Engineer: The target is a STAS/SEC14 domain-containing protein from Christiangramia, possibly just one domain of it: MSASQKQVELGFVNLSFYKDHVISSIKEGSVIELEEINALLNECKKFFGDKPHIYISIRKNNYNVNPLMYSLLNDYKALKGIAIVTGKPQTLSTAIFESKFAHLPFKVFVNLEEAKLWVKNAI

The starting minibinder is: NPSRFFSRKMVKRAFENILEVYEEVKGNPGQQEMTRQILRSLYDLFGEKLSEEDKETIRRIAQ

Computed backbone of the complex, before any changes:
Amino acid sequence: MSASQKQVELGFVNLSFYKDHVISSIKEGSVIELEEINALLNECKKFFGDKPHIYISIRKNNYNVNPLMYSLLNDYKALKGIAIVTGKPQTLSTAIFESKFAHLPFKVFVNLEEAKLWVKNAI
Amino acid sequence: NPSRFFSRKMVKRAFENILEVYEEVKGNPGQQEMTRQILRSLYDLFGEKLSEEDKETIRRIAQ
């Protein structure tokens, strides 16, 4: 794995920042609501500014995202896509429902390396 | 403050987006109920950025 340019821990999540993407590993049992999304957005704005990037969520742990957050992020110009990385079959059906609220590229991958390749093609 | 990321226009567009999903999933009672819960979340978190008309719509659909 390549070294990240910056790592940030926010209690509920570890963020690893790269030039054109951030890798998010959310803690088991977390519920992602407004406060968590605002903290994530603040960190992404600090690192990327207005530069195009992709958010990669590693979903090896159980946690919940309120899809309202995707509806709110549709106007965030710097965010060019969302990648979900998981080996769990149940995450696919959840991701399909979540994708209904996202009007930006939204893809599910079984491993991180495929998601990173997608980043190179999407930006 | 984190609310600066979410203008009244963004909240209005999110409301419109969620209503579109609500109509799309009317044939699926489980997804329809989940979408009602999402509307309630919008109301609870962003009620001050919603018009009275839009808040009334949420109350009617998701109460």

What does the site look like?

Analyst: It is mostly helical. The target offers hydrophobic surface at Leu34, Leu68, Leu72, Phe97 and Phe101, alongside polar residues such as Asn38, Ser71, Asp75 and Lys100. The binder covers it with an N-terminal loop and two helices. All structures and binding effects here are computed estimates that experiments would have to confirm.

Engineer: Is complex formation favoured or disfavoured by Phe6Tyr, in the binder's loop?

Analyst: It is predicted to be strongly favoured. Phenylalanine rests against the target's Leu34, Leu41 and Leu72. Tyrosine keeps Leu34 and Leu72 but trades Leu41 for packing and a hydrogen bond with target Asn38, while binder Ala14 loses touch with Leu72. The hydroxyl probably helps by adding a polar anchor to a ring that still packs. This mutant becomes the current lead.

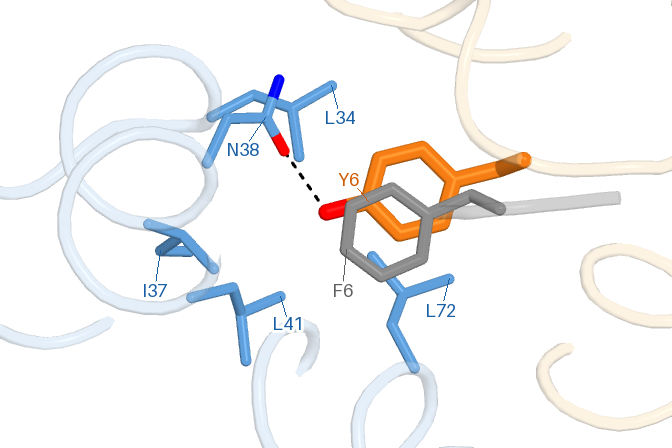
Phe6Tyr, with the old side chain gray, the new one orange, and target Leu34, Asn38, Leu41 and Leu72 blue. Throughout, dashed lines are the polar contacts of just the one model drawn; only those that persist from model to model count as bonds in the text.

Engineer: Would the Val25Ala mutant, in helix 1, bind less well than the current lead?

Analyst: Yes, far less well, by prediction. Valine leans on target Lys100, whereas alanine makes no steady contact. The pose shifts, and binder Glu24 loses its salt bridge to that lysine. A methyl group seems too short to support the lysine's hydrocarbon stem.

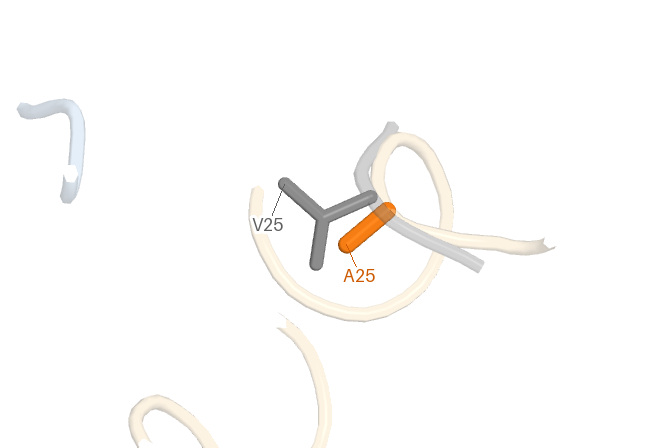
Val25Ala, with the old binder laid onto the new pose and no target residue near enough to draw.

Engineer: Is Val25Thr likely to hurt the interaction?

Analyst: Yes, it is expected to hurt badly. Valine's contact with target Lys100 cannot be compared with threonine's, because the mutant has no reliable placement. The two are similar in size, so swapping a methyl for a hydroxyl may cost useful nonpolar surface.

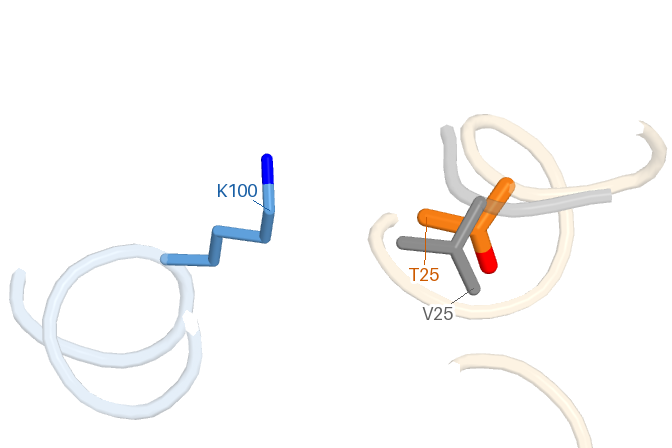
Val25Thr laid onto the lead's pose, beside target Lys100.

Engineer: Explain what Val21Arg does to binding.

Analyst: It severely impairs predicted binding. This helix 1 valine nestles against the target's Lys100 and Phe101, and with arginine no dependable pose emerges. A long, positive side chain probably suits neither the space nor the neighbouring lysine's charge.

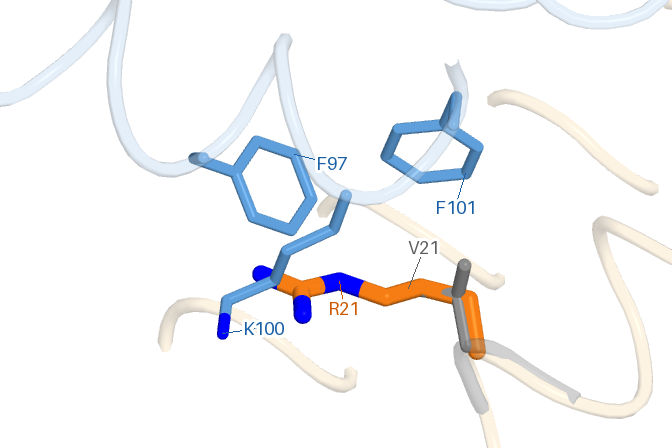
Val21Arg laid onto the lead's pose, with target Phe97, Lys100 and Phe101.

Engineer: Estimate whether Pro2Trp improves, impairs or maintains binding.

Analyst: It is predicted to impair it. In the loop, proline touches target Leu34 and Glu35, and its backbone hydrogen-bonds to Asn38. Tryptophan lies against Leu34 and Asn38 but lacks that bond and the Glu35 contact. Proline's rigidity may help position the backbone.

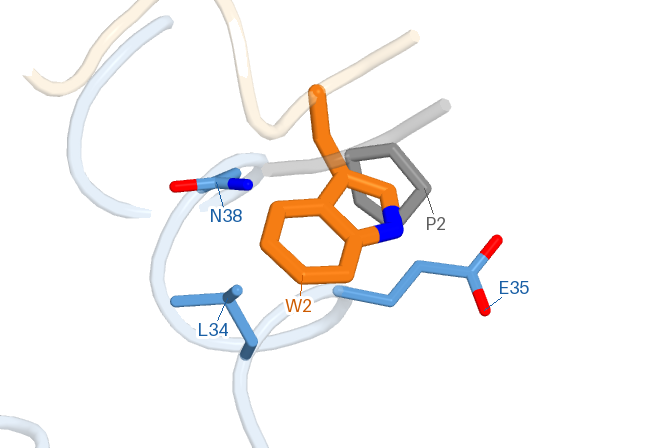
Pro2Trp beside target Leu34, Glu35 and Asn38.

Engineer: Is the interaction likely to be reinforced by Ala14Lys, Gln31Val and Phe46Ile together?

Analyst: No, it is computed to be greatly undermined. In the current lead, Ala14 of helix 1 meets target Ser71, while in helix 2 Gln31 meets target Phe97 and Phe46 meets target Leu34 and Leu72. The mutant cannot be placed with confidence. Crowding by lysine is plausible, but the substitutions' effects cannot be separated here.

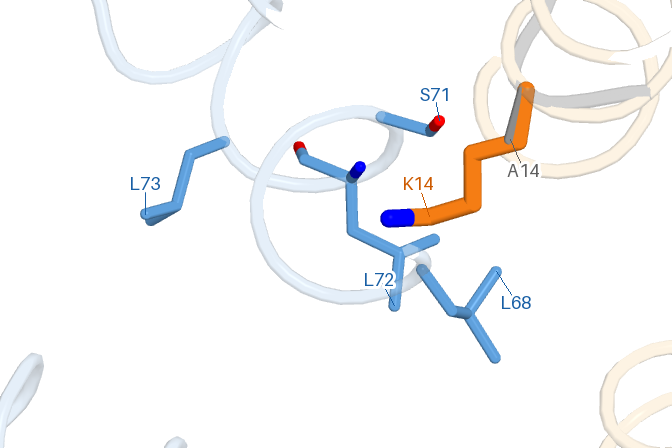
Ala14Lys laid onto the lead's pose, near target Leu68, Ser71 and Leu72.

Engineer: Do Arg13Tyr, Glu20Gln and Leu45Glu together favour or disfavour complex formation?

Analyst: They are predicted to disfavour it heavily. Arg13 in helix 1 forms a salt bridge with target Asp75. Glu20 only grazes target His103, as Leu45 in helix 2 does target Leu68. The mutant's pose is uncertain. Removing the bridging charge or putting a carboxylate near leucine could each contribute.

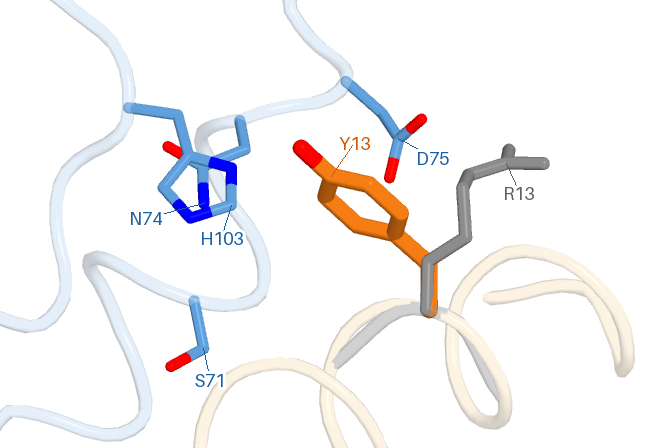
Arg13Tyr laid onto the lead's pose, near target Ser71, Asp75 and His103.

Engineer: Would the Phe46Tyr mutant bind less well than the current lead?

Analyst: Yes, its modelled binding is much weaker. Either ring contacts target Leu34 and Leu72, but binder Pro2 loses its backbone hydrogen bond to target Asn38, and binder Ile38 loses target Phe97. Unlike at position 6, the hydroxyl gains no hydrogen bond to the target, so accommodating it may disturb the wider fit.

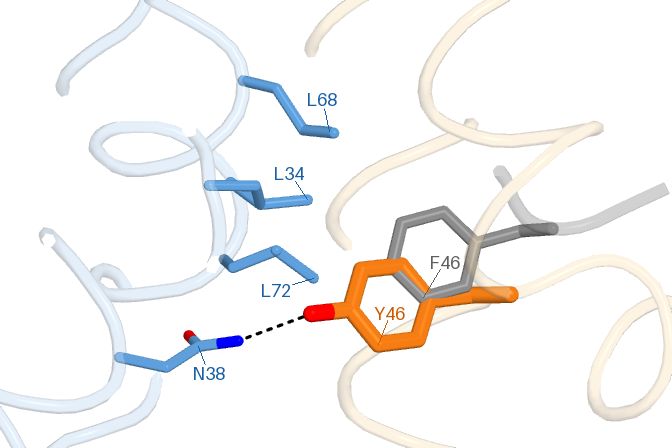
Phe46Tyr among target Leu34, Asn38, Leu68 and Leu72.

Engineer: Is Ile38Val, in helix 2, likely to hurt the interaction?

Analyst: No, it is expected to help. Isoleucine touches the target's Pro67, Leu68, Phe97 and Phe101, and valine retains all but Phe97. The contacts don't explain the gain, though a smaller side chain may settle more easily. This mutant, which also carries Tyr6, becomes the current lead.

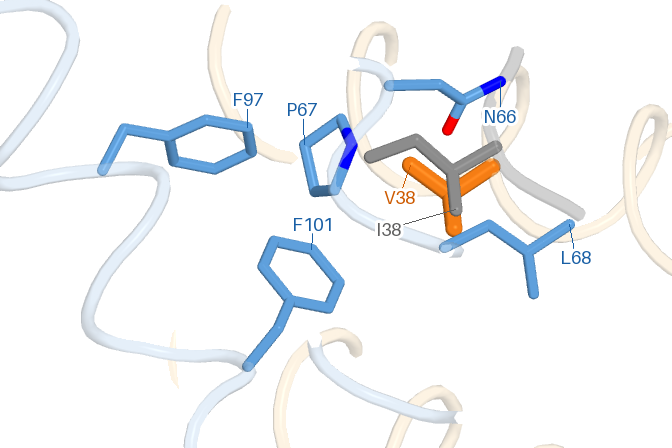
Ile38Val with target Pro67, Leu68, Phe97 and Phe101.

Engineer: Explain what the reversion Tyr6Phe does to binding.

Analyst: It impairs predicted binding. The ring gives up its hydrogen bond and packing with target Asn38 and returns to Leu41. Binder Phe5 picks up target Asn38, Leu41 and Asn42, apparently without compensating. That supports a role for the hydroxyl, and Tyr6 stays.

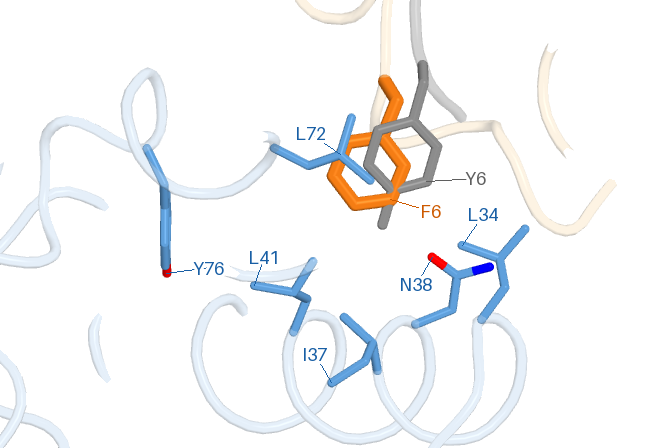
Tyr6Phe with target Leu34, Asn38, Leu41 and Leu72.

Engineer: Estimate whether Arg13Lys, Val25Thr and Phe46Leu together improve, impair or maintain binding.

Analyst: They are predicted to impair it greatly. Each position keeps its target partners: Lys13 bridges to Asp75, Thr25 touches Lys100, and Leu46 touches Leu34 and Leu72. Binder Glu24, however, loses its salt bridge to Lys100. That loss or poorer packing may matter, but no single substitution can be blamed.

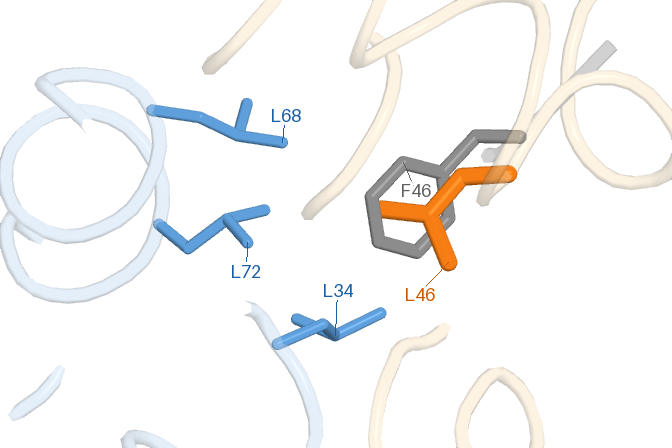
Phe46Leu beside target Leu34, Leu68 and Leu72.

Engineer: Is Asn17Tyr likely to reinforce the interaction?

Analyst: No, it is computed to undermine it sharply. From helix 1, asparagine hydrogen-bonds to the target's Ser71, His103 and Phe101 backbone, and packs against those residues too. Tyrosine merely rests on His103. Its bulky ring probably cannot replace a compact amide that donates and accepts hydrogen bonds at close range.

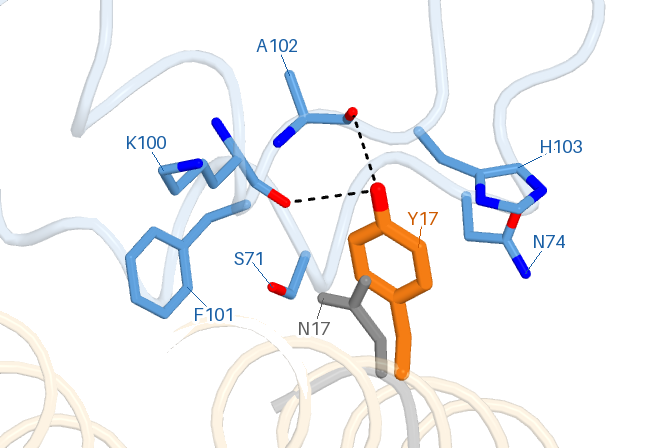
Asn17Tyr with target Ser71, Phe101 and His103.

Engineer: Is complex formation favoured or disfavoured by Leu42Arg?

Analyst: Strongly disfavoured, in the prediction. This helix 2 leucine sits against target Leu68, and the arginine mutant finds no convincing pose. The likely cost is forcing a charge into a hydrophobic contact.

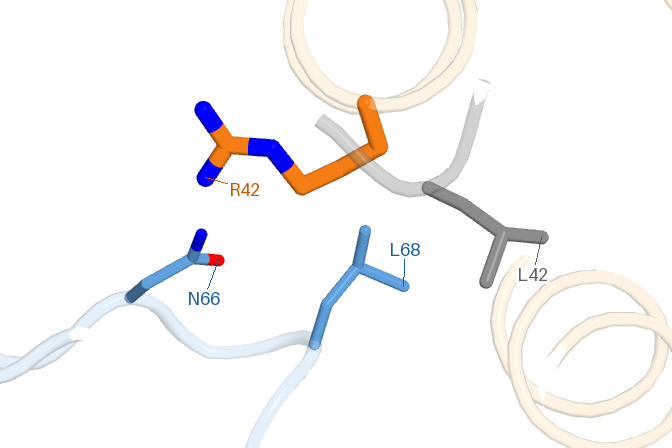
Leu42Arg near target Asn66 and Leu68.

Engineer: Would the Met10Gln mutant bind less well than the current lead?

Analyst: No, it is expected to bind about as well. Both side chains reach from helix 1 to lie against target Asp75, suggesting that this contact accepts a polar residue of similar length. The current lead keeps methionine.

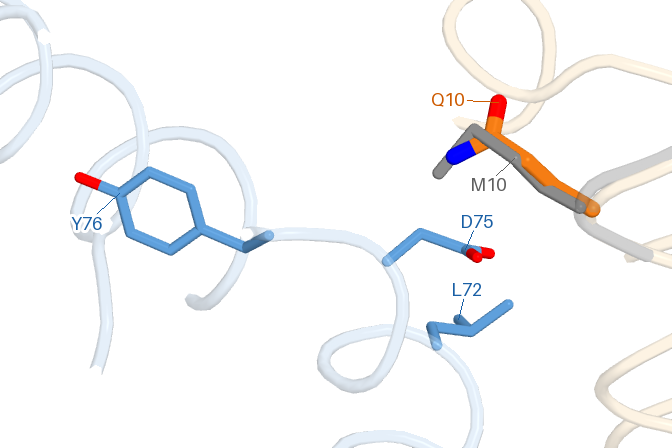
Met10Gln with target Leu72, Asp75 and Tyr76.

Engineer: Is Met34Trp likely to hurt the interaction?

Analyst: Yes, it is predicted to hurt. Both residues contact target Phe97 from helix 2, so the contacts offer no clear explanation. Flexible methionine may fit against that ring better than a rigid indole does.

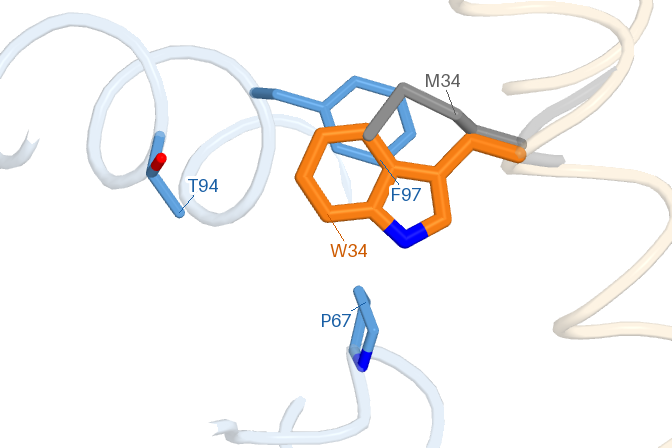
Met34Trp beside target Pro67, Thr94 and Phe97.

Engineer: Explain what Ile18Val, Glu20Gln and Leu45Met do together.

Analyst: They enhance predicted binding. In helix 1, Val18 keeps target Phe101 but lets go of Ser71, and Gln20 skims target His103 just as glutamate does. Where Leu45 hardly reaches target Leu68, Met45 packs against target Leu34 and Met69. That packing may contribute, but the gain belongs to the set. All three substitutions enter the current lead.

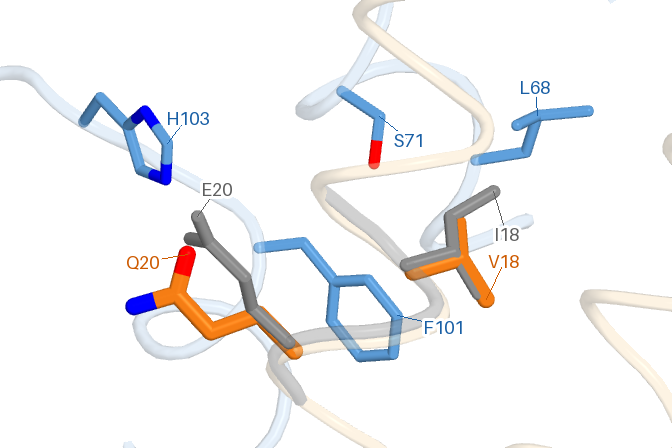
Ile18Val and Glu20Gln with target Leu68, Ser71, Phe101 and His103.

Engineer: Estimate whether Gln31Val alone improves, impairs or maintains binding.

Analyst: It is expected to impair it severely. Valine still touches target Phe97, but binder Asn17 loses its hydrogen bond to target Ser71 and its packing on Ser71 and Phe101. A substitution in helix 2 thus seems able to alter how helix 1 sits.

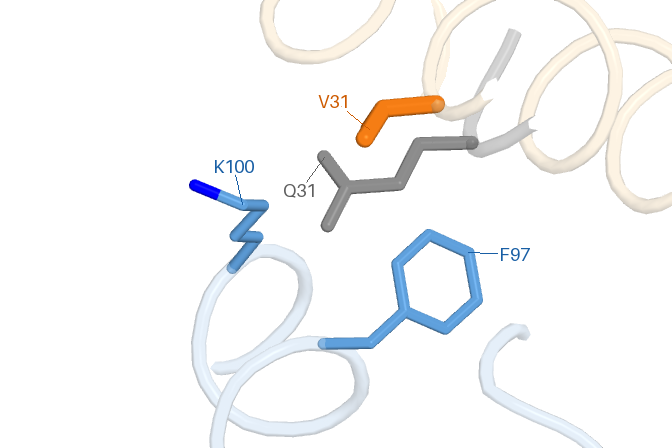
Gln31Val beside target Phe97 and Lys100.

Engineer: Are Val21Asp, Gln31Arg and Met34His together likely to reinforce the interaction?

Analyst: No, they are predicted to undermine it badly. Val21 normally contacts target Lys100 and Phe101, while Gln31 and Met34 contact target Phe97. The mutant has no trustworthy pose. Added charge around this aromatic patch is a plausible cause, though individual contributions are unknown.

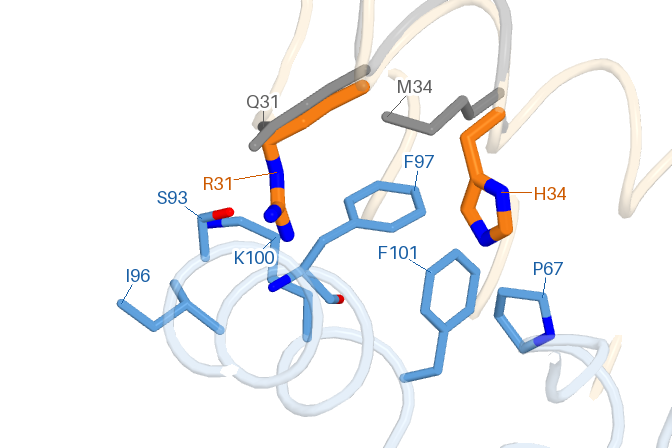
Met34His and Gln31Arg laid onto the lead's pose, near target Pro67, Phe97, Lys100 and Phe101.

Engineer: Which design comes out best overall?

Analyst: The one carrying Phe6Tyr, Ile18Val, Glu20Gln, Ile38Val and Leu45Met. It is predicted to bind far better than the start, with a confidently modelled interface. Its sequence is: NPSRFYSRKMVKRAFENVLQVYEEVKGNPGQQEMTRQVLRSLYDMFGEKLSEEDKETIRRIAQ

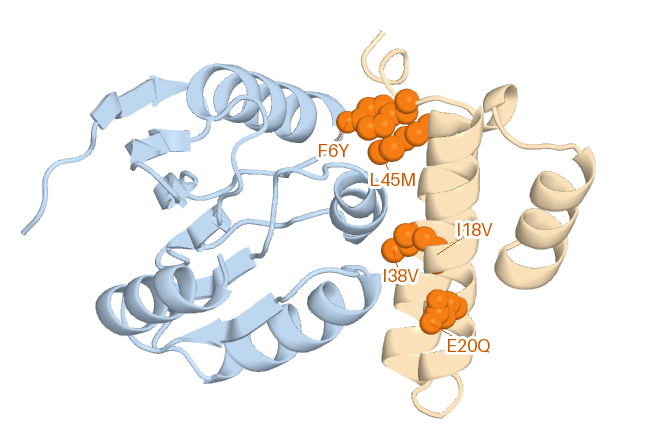
The whole final complex, with the target pale blue, the binder pale orange and side chains that differ from the start as orange spheres.

Engineer: What does this target want from a binder?

Analyst: The predictions favour closely fitted hydrophobic packing with well-placed hydrogen bonds. In the binder's loop, that means Pro2 and Tyr6, both bonding to target Asn38. In helix 1, it means compact Asn17 between target Ser71 and His103, with valines at 21 and 25 against target Lys100. Binder Arg13 retains its salt bridge to target Asp75, although its contribution is never isolated, and position 10 accepts methionine or glutamine.

In helix 2, they favour Gln31 and Met34 beside target Phe97, valine over isoleucine at 38, and nonpolar Leu42 and Phe46 against the target's leucines. Binder Val18, Gln20 and Met45 are supported only as a group.

They argue against arginine at binder positions 21 and 42, alanine or threonine at 25, valine at 31, tryptophan at 2 or 34, and tyrosine at 17 or 46. Extra bulk alone seems to earn little here, and an added hydroxyl is favoured only where it finds a partner on the target.